# Shaping a minibinder for Immunity protein 8

The target is Immunity protein 8 of a polymorphic toxin system from Blastopirellula marina.

Target sequence: MQIEVKESCPNDFLNWDEFAQQPPPDPYDAYGWFHITVGEVGQEAGNDFQVCVATPTAFGRLKALGTIPGILVDWFDAATVRQAIETKVASTKTNTWHQAVDQLRTYMLWEYEGMAGN

Starting binder sequence: MKYEIEIIRDGDRVFILVKDEKGNHYFLYFDKKGDLILRSSESRDGGVKVREILSPERLEKLLNDEELLKKKVIKVVERYKKKYEKYKKKHL

In silico complex, binder last:
Amino acid sequence: MQIEVKESCPNDFLNWDEFAQQPPPDPYDAYGWFHITVGEVGQEAGNDFQVCVATPTAFGRLKALGTIPGILVDWFDAATVRQAIETKVASTKTNTWHQAVDQLRTYMLWEYEGMAGN
Amino acid sequence: MKYEIEIIRDGDRVFILVKDEKGNHYFLYFDKKGDLILRSSESRDGGVKVREILSPERLEKLLNDEELLKKKVIKVVERYKKKYEKYKKKHL
């Protein structure tokens, strides 16, 4: 089965356009959280996830905050980050939605994480 | 849609009450980790309905800019309303 990003948004901005207009001071040293909806291709339904995207140089700061980035990028601009998220999600290859969610949860926070017993 | 938003500061804590045009109430606050939490008047158990993870820089901006905080809160409420309506239709 194939899955895809249905919708996405940077948590630290109102939308992707605002992120594109307000790039980080150093795009080689940045991180952020992103809300995404992931679902099966051809279906309207999906689940929500949150993912931390970071440059490798931000790893130490994130570790101090108790966070491991789910996606690494070399350059933290809106287009690169959005493409990295979409590409990694689309690369998921499983037979069932439950298996797809299990793989996504290895690097993202699922909307039901911690609600039904983890 | 129009929202009435009241921001209540209690010491170092911030609470946000949101009322939509239909009279529904949404209660938001920042938890101890700095995540923005939403609870809804449509849930009697008071459970967490949305958790929005924020960077420390974004959190600081929101706590110091009420107009920006209102915009963020509206976005979170609208995301929840969309999911809640979808859930109700499926289970009716």
């Amino acid at each position: 089965m194939q899955i895809e990003v249905k919708e996405s948004c940077p948590n630290d901005f109102l939308n992707w356009d605002e992120f594109a207009q307000q790039p980080p001071p150093d795009p080689y040293d940045a991180y952020g959280w992103f809300h995404i909806t992931v679902g099966e291709v051809g279906q309207e339904a999906g689940n929500d996830f949150q993912v931390c995207v970071a440059t490798p140089t931000a790893f130490g700061r994130l570790k101090a905050l108790g966070t491991i980035p789910g996606i690494l990028v070399d350059w933290f601009d809106a287009a690169t980050v959005r493409q990295a998220i979409e590409t990694k999600v689309a690369s998921t290859k499983t037979n069932t939605w439950h298996q797809a969610v299990d793989q996504l949860r290895t690097y993202m926070l699922w909307e039901y994480e911690g609600m039904a017993g983890n | 849609m129009k929202y009435e938003i009241e921001i209540i500061r209690d010491g170092d804590r911030v609470f946000i009450l949101v009322k939509d045009e239909k009279g529904n109430h949404y209660f938001l606050y920042f938890d101890k980790k700095g995540d923005l939490i939403l609870r809804s008047s449509e849930s009697r158990d008071g459970g967490v309905k949305v958790r929005e993870i924020l960077s420390p820089e974004r959190l600081e901006k929101l706590l110091n800019d009420e107009e920006l905080l209102k915009k963020k809160v509206i976005k979170v409420v609208e995301r929840y309303k969309k999911k809640y309506e979808k859930y109700k239709k499926k289970h009716l």

All structures and binding effects described here come from computation rather than measurement.

## Around the target's Asn11–Leu14 loop

What does R58H+K75M+K83L do to the starting binder? Its Arg58 packs against target Asp12 and hydrogen-bonds to that backbone, Lys75 touches target Cys9 and the Leu14 backbone, and Lys83 forms a salt bridge with target Glu111.

Result: Predicted binding is reduced, and the candidate has no reliable placement. Losing these polar links together may be responsible. The starting design remains the current lead.

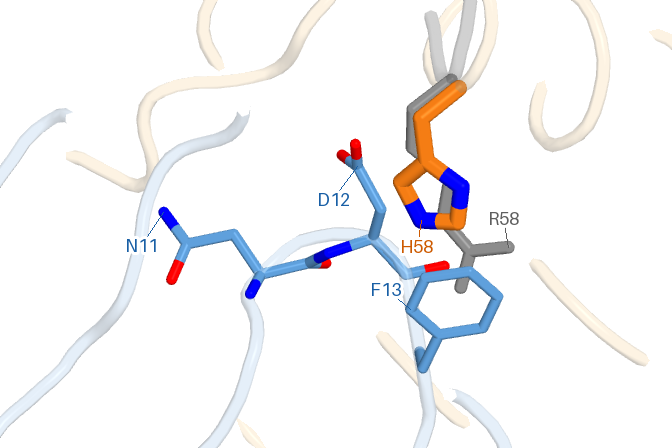
R58H beside target Asn11, Asp12 and Phe13, with the old side chain gray, the new one orange and target residues blue. In every panel, a dashed line is a polar contact in that particular model; a bond that most other predictions lack is treated as absent in the text.

How does R58F+H91F fare? Binder Arg58 lies against target Asp12, while His91 has no steady partner.

Result: Predicted binding is improved, and this becomes the current lead. Phe58 packs against target Asn11 and Asp12, and binder Leu54 now meets Asn11. Phe91 makes no steady contact, so the ring covering the target loop is the likelier cause, though neither substitution is tested alone.

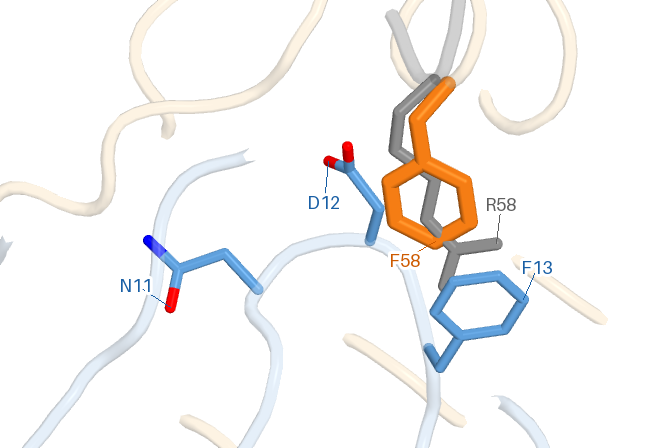
R58F with target Asn11, Asp12 and Phe13.

What happens with K49E+K75R? Binder Lys49 grazes target Met115; Lys75 rests on target Cys9 and Leu14 and bonds to the Leu14 backbone.

Result: Predicted binding is essentially unchanged, so the current lead stays. Glu49 has no steady partner. Arg75 gives up Cys9 but keeps the Leu14 contacts, suggesting that either long, basic side chain can serve here.

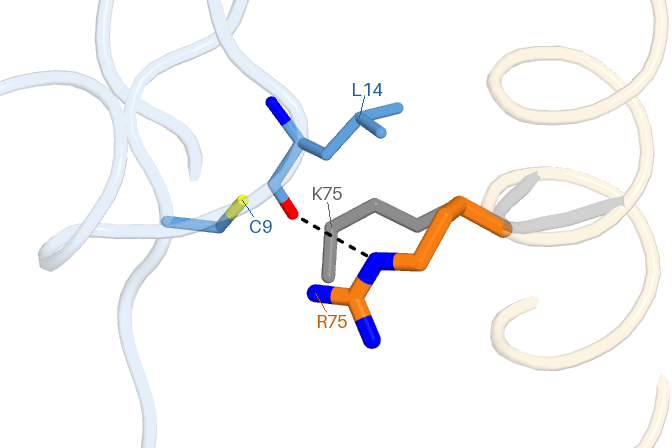
K75R with target Cys9 and Leu14.

What is the effect of D45W+K49L+S55D? Binder Asp45 touches target Asn118, Lys49 brushes target Met115, and Ser55 hydrogen-bonds to target Asp12 through both backbone and side chain.

Result: Predicted binding is greatly reduced, with no dependable pose, and the candidate is dropped. Asp55 would put one negative charge beside another at Asp12, a plausible cause, although the other substitutions may contribute.

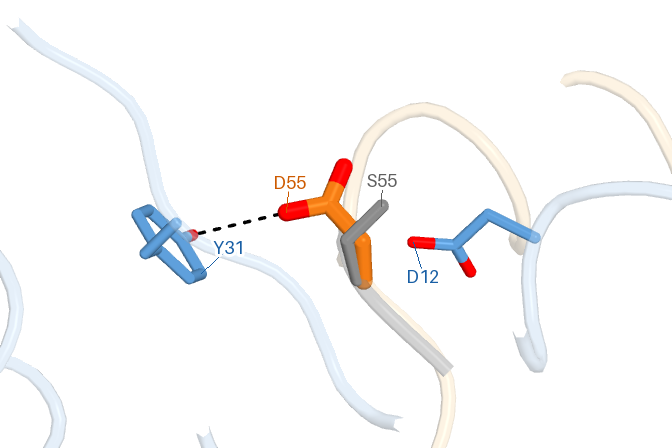
S55D with target Asp12 and Tyr31.

## The binder's fifth strand and first helix

Where does R51E+E52H+F58D lead? The backbone of binder Arg51 bonds to target Gln50, Glu52 touches target Asn11, and Phe58 covers Asn11 and Asp12.

Result: The binder docks differently and predicted binding is reduced, leaving the current lead in place. Glu51 meets Asn11, while His52 takes on the role of binder Ile53, bonding through its backbone to Asn11 and Gln50 and packing on target Trp33 and Gln50. The strand appears to have slipped by a residue. Asp58 has no steady contact, perhaps repelled by Asp12.

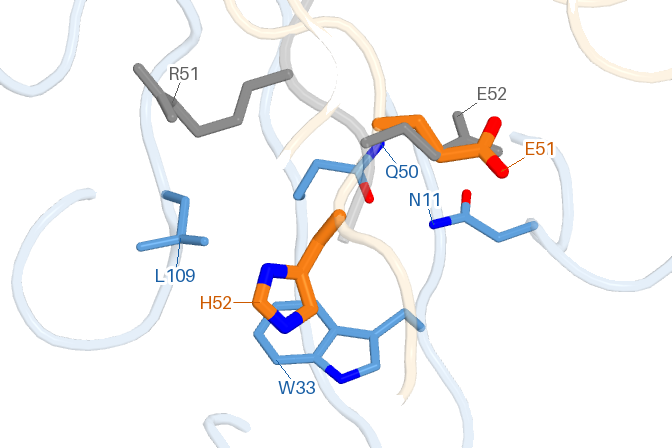
E52H and R51E with target Asn11, Trp33, Gln50 and Leu109, the old binder overlaid on the new pose.

What about R51Y+F58M? Binder Arg51 holds target Gln50 through its backbone, and Phe58 lies over target Asn11 and Asp12.

Result: Predicted binding is reduced, and neither substitution is kept. Tyr51 preserves the backbone bond, but Met58 touches only Asp12. Binder Lys75 gains a bond to the target Phe13 backbone, while Leu54 leaves Asn11 and Lys83 stops packing on target Asp48. Flexible methionine may cover the loop less well than phenylalanine.

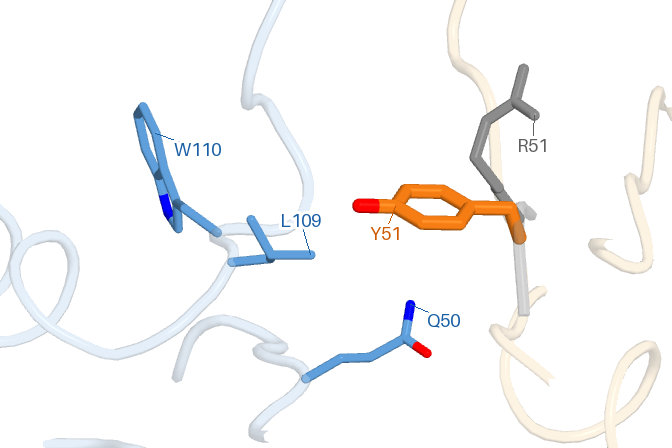
R51Y with target Gln50, Leu109 and Trp110.

How does E52D+P56S+K72P compare? Binder Glu52 packs against target Asn11, Pro56 skims target Tyr31, and Lys72 bonds to the Asn11 backbone.

Result: A large reduction in predicted binding rules it out, and no convincing pose emerges. Proline cannot make the lysine's bond and may distort the binder's second helix, though the cause is not isolated.

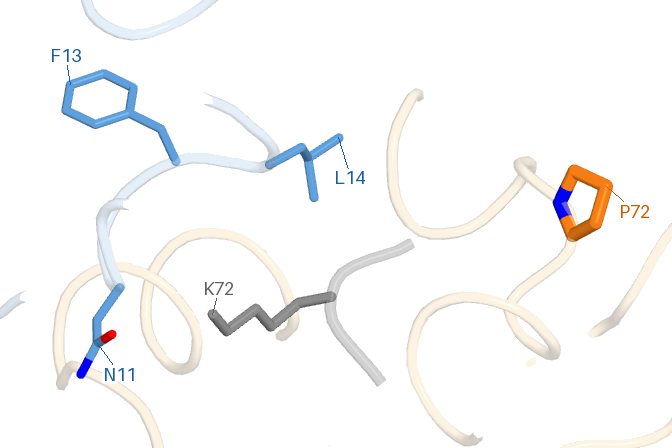
K72P with target Asn11, Phe13 and Leu14, the candidate overlaid on the earlier design's pose.

What comes of I53F+E57Q+K71F? Binder Ile53 makes backbone bonds to target Asn11 and Gln50 and packs on Trp33 and Gln50. Glu57 grazes target Tyr31, and Lys71 touches target Leu14.

Result: Predicted binding is sharply reduced, without a settled pose, so the current lead stands. A bulky ring at 53 may crowd Trp33 and disturb the backbone pairing, but the other substitutions could share the blame.

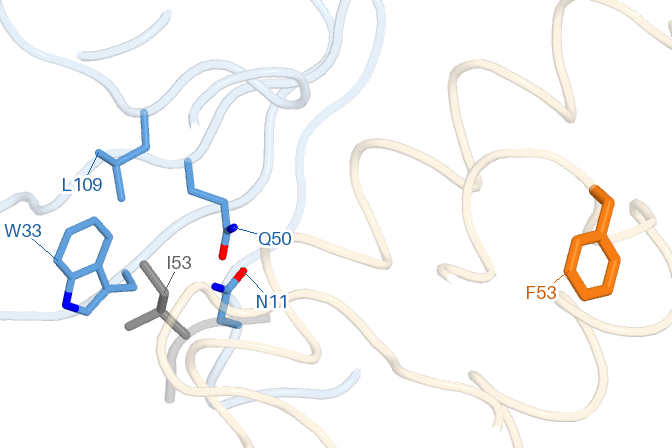
I53F with target Asn11, Trp33, Gln50 and Leu109, the candidate overlaid on the earlier design's pose.

What does F58K+K83R change? Binder Phe58 covers target Asn11 and Asp12, while Lys83 packs on target Asp48 and forms salt bridges with Asp48 and Glu111.

Result: Predicted binding is much reduced; the candidate cannot be placed reliably and is set aside. Both new side chains are positive and near acidic target residues, so matching charges is evidently not enough. Losing the ring at 58 may matter.

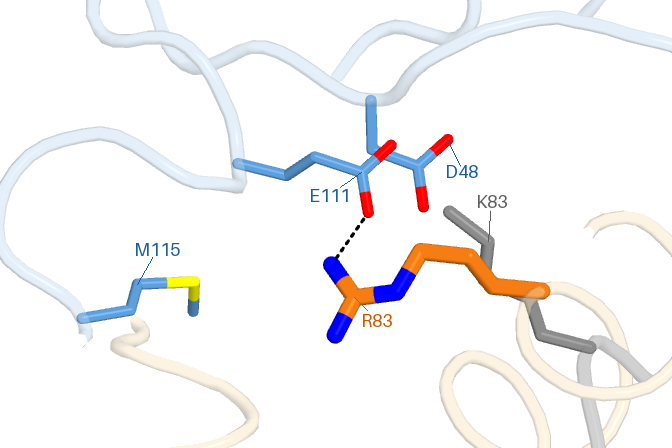
K83R with target Asp48, Glu111 and Met115.

## Both binder helices and the adjoining strand

What follows from K75W+R79T? Binder Lys75 contacts target Cys9 and Leu14, and Arg79 packs against and hydrogen-bonds to target His35.

Result: The pose shifts and predicted binding is reduced, so the current lead holds. Trp75 lies on Cys9 and His35 without the Leu14 backbone bond, and Thr79 scarcely reaches His35. New contacts elsewhere, including binder Glu52 to His35, apparently cannot replace those of the long, basic side chains.

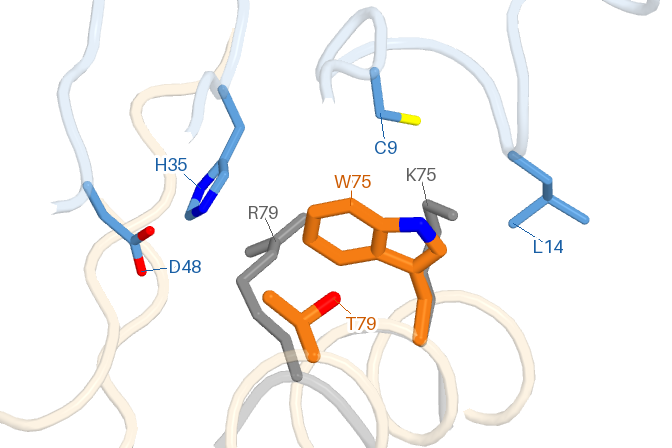
K75W and R79T with target Cys9, Leu14, His35 and Asp48.

How does the binder respond to P56M+K72H? Its Pro56 only brushes target Tyr31, and Lys72 bonds to the target Asn11 backbone.

Result: Improved predicted binding makes this the current lead. Met56 bonds through its backbone to Tyr31 and packs on target Leu65, and binder Ser55 also meets Tyr31. His72 hardly touches Asn11, while binder Lys75 trades its Leu14 backbone bond for bonds to target Pro10 and Phe13. Either the added packing or this rearrangement could explain the gain.

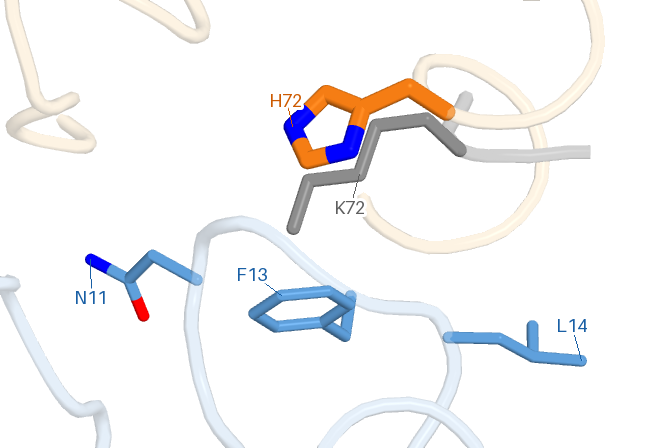
K72H with target Asn11, Phe13 and Leu14.

What does V50K+E52V+M56P bring? Binder Val50 has no steady partner, Glu52 touches target Asn11, and Met56 contacts target Tyr31 and Leu65.

Result: Predicted binding is improved in a shifted pose, and all three substitutions carry forward. Lys50 forms a salt bridge with target Asp48, Val52 keeps Asn11, and the restored Pro56 still reaches Leu65. Binder His72 settles on target Phe13 and Leu14, and Lys71 on Leu14. A more positive strand probably suits this acidic surface, and methionine at 56 proves dispensable.

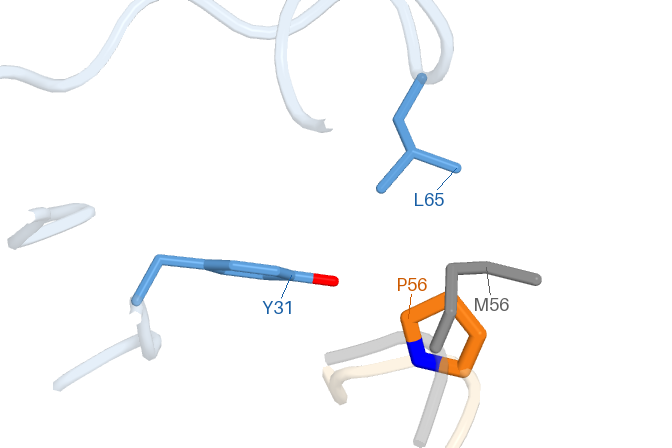
M56P with target Tyr31 and Leu65.

What happens under R51K+F58R? Binder Arg51 has its backbone bond to target Gln50, and Phe58 now packs against target Asp12.

Result: Predicted binding is reduced, and the candidate is discarded. Lys51 keeps the backbone bond. Arg58 bonds to the Asp12 backbone, packs on Asp12 and target Phe13, and forms a salt bridge with target Glu18, while binder Lys83 stops packing on target Asp48. The contacts do not readily explain the decline.

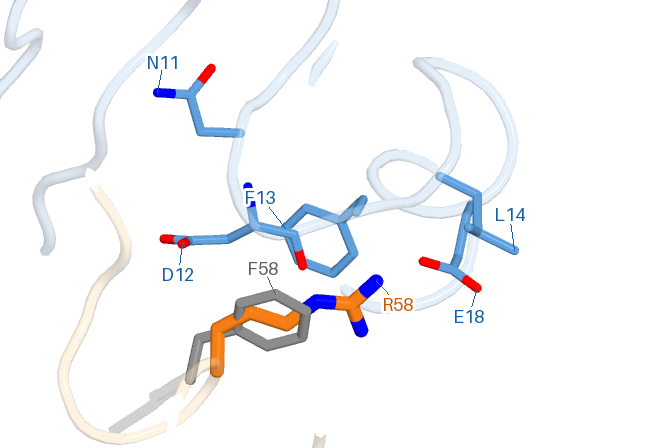
F58R with target Asn11, Asp12, Phe13, Leu14 and Glu18.

How does S55T+K86R+K90E perform? Binder Ser55 hydrogen-bonds to target Asp12 and touches Tyr31, Lys86 lies against target Glu44, and Lys90 grazes target Ala45.

Result: Predicted binding is improved, giving a new current lead. Thr55 keeps the side-chain bond to Asp12, though not the backbone one, and packs on both Asp12 and Tyr31. Arg86 and Glu90 keep their predecessors' contacts. Threonine's extra methyl may add packing while preserving the hydroxyl, but its share is uncertain.

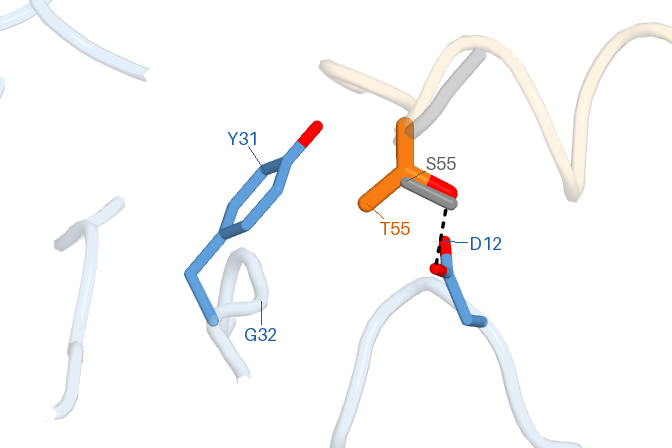
S55T with target Asp12, Tyr31 and Gly32.

## From the target's Tyr112 patch across to His35

What does K83M do alone? Binder Lys83 forms salt bridges with target Asp48 and Glu111.

Result: Predicted binding is improved, and Met83 joins the current lead. It packs against Asp48, Glu111 and target Tyr112. Binder Lys50 moves from Asp48 to Glu111, Arg86 gains a salt bridge with target Glu7, and Thr55 gains a backbone bond to target Asp12. Methionine seems to fill this site well while nearby basic residues serve the acids. Leucine here belonged to a weaker-predicted combination, so hydrophobicity alone may not suffice.

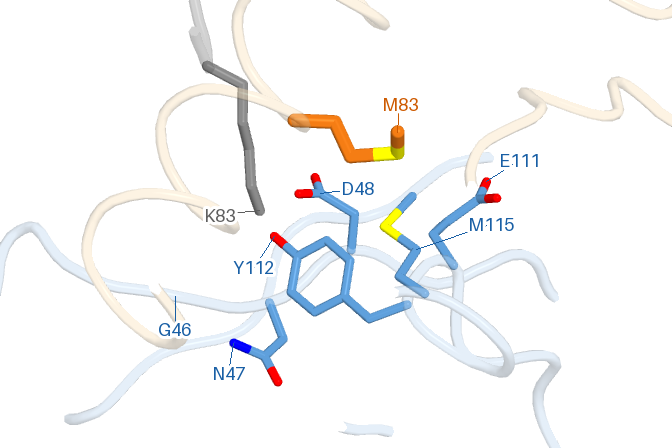
K83M with target Gly46, Asn47, Asp48, Glu111, Tyr112 and Met115.

What is the outcome of L54A+F58W+Y87D? Binder Leu54 brushes target Asn11 and Asp12, and Phe58 packs on Asp12. Tyr87 lies against target Tyr112 and Met115 and bonds to the Ala116 backbone.

Result: Predicted binding is heavily reduced, and nothing carries forward. Ala54 grazes Asp12, and Trp58 bonds to the Asn11 backbone and packs on Asp12 and target Phe13. Asp87 only hydrogen-bonds to Tyr112, and binder Val48 loses Met115. Uncovering this hydrophobic patch is a likely cause.

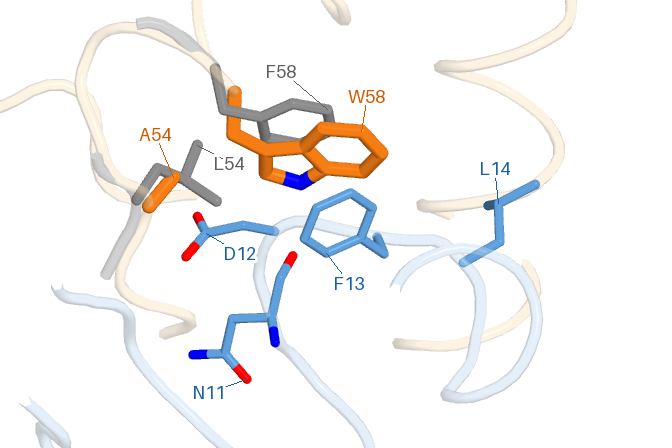
F58W and L54A with target Asn11, Asp12, Phe13 and Leu14.

What effect has G47K+V48F? Binder Gly47 has no steady contact, and Val48 touches target Met115.

Result: Predicted binding is about unchanged, so the current lead is retained. Lys47 skims Met115, and Phe48 packs on Met115 and target Tyr112. Losses may offset this, since binder Arg86 gives up its salt bridge to target Glu7 and Tyr87 its bond to target Ala116.

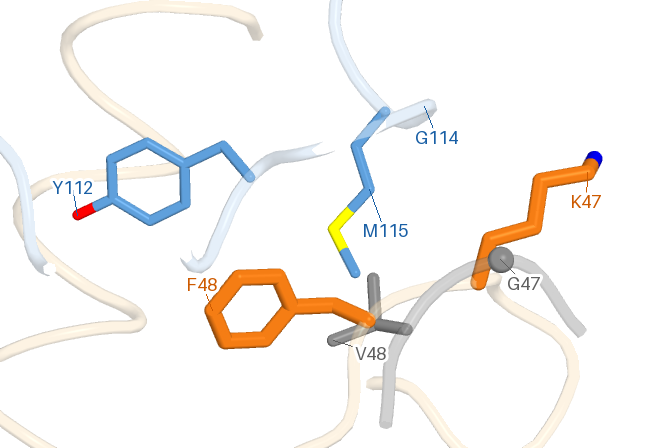
V48F and G47K with target Tyr112, Gly114 and Met115.

How does V52F+K71S+R79G turn out? Binder Val52 packs on target Asn11, Lys71 on target Leu14, and Arg79 on target His35.

Result: Predicted binding is reduced, and the substitutions are left behind. Phe52 only brushes target Gln50, Ser71 scarcely reaches Leu14, and Gly79 has no steady partner. Binder His72 and Lys82 lose contacts too. Shorter side chains probably loosen the second helix's hold, and glycine may destabilize the helix itself.

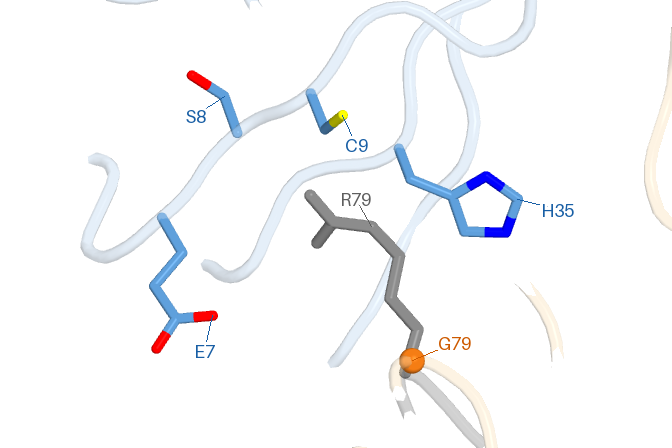
R79G with target Glu7, Ser8, Cys9 and His35.

## What this target wants from a binder

The best design overall is the K83M candidate, with far better predicted binding than the start and a confidently modelled interface. It carries V50K+E52V+S55T+R58F+K72H+K83M+K86R+K90E+H91F.

Final binder sequence: MKYEIEIIRDGDRVFILVKDEKGNHYFLYFDKKGDLILRSSESRDGGVKKRVILTPEFLEKLLNDEELLKKHVIKVVERYKKMYERYKKEFL

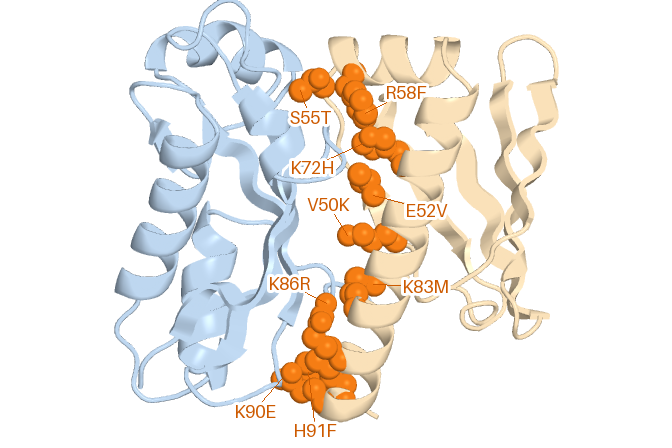
The whole final complex, with the target pale blue, the binder pale orange and side chains that differ from the start as orange spheres.

The predictions favor backbone pairing from binder Arg51 and Ile53 to target Gln50 and Asn11, with isoleucine against target Trp33 and a compact valine at 52. At target Asp12 they favor a small hydroxyl side chain at binder 55 and phenylalanine at 58.

Along the binder's second helix, Lys71 and His72 cover target Leu14, and long, basic side chains at 75 and 79 reach the target's loop backbone and His35. Binder Lys50, Lys82 and Arg86 pair with target Glu111, Glu7 and Asp48, and in the final model Glu90 bonds to target Asn47 and Trp97. The patch around target Tyr112 and Met115 suits hydrophobic cover from binder Val48, Met83, Tyr87 and Phe91.

Only Met83 is tested alone, so the other preferences are inferences. With that caution, the predictions favor avoiding acids at binder 55, 58 and 87, extra bulk at 53, proline at 72, and short side chains at 71 and 79.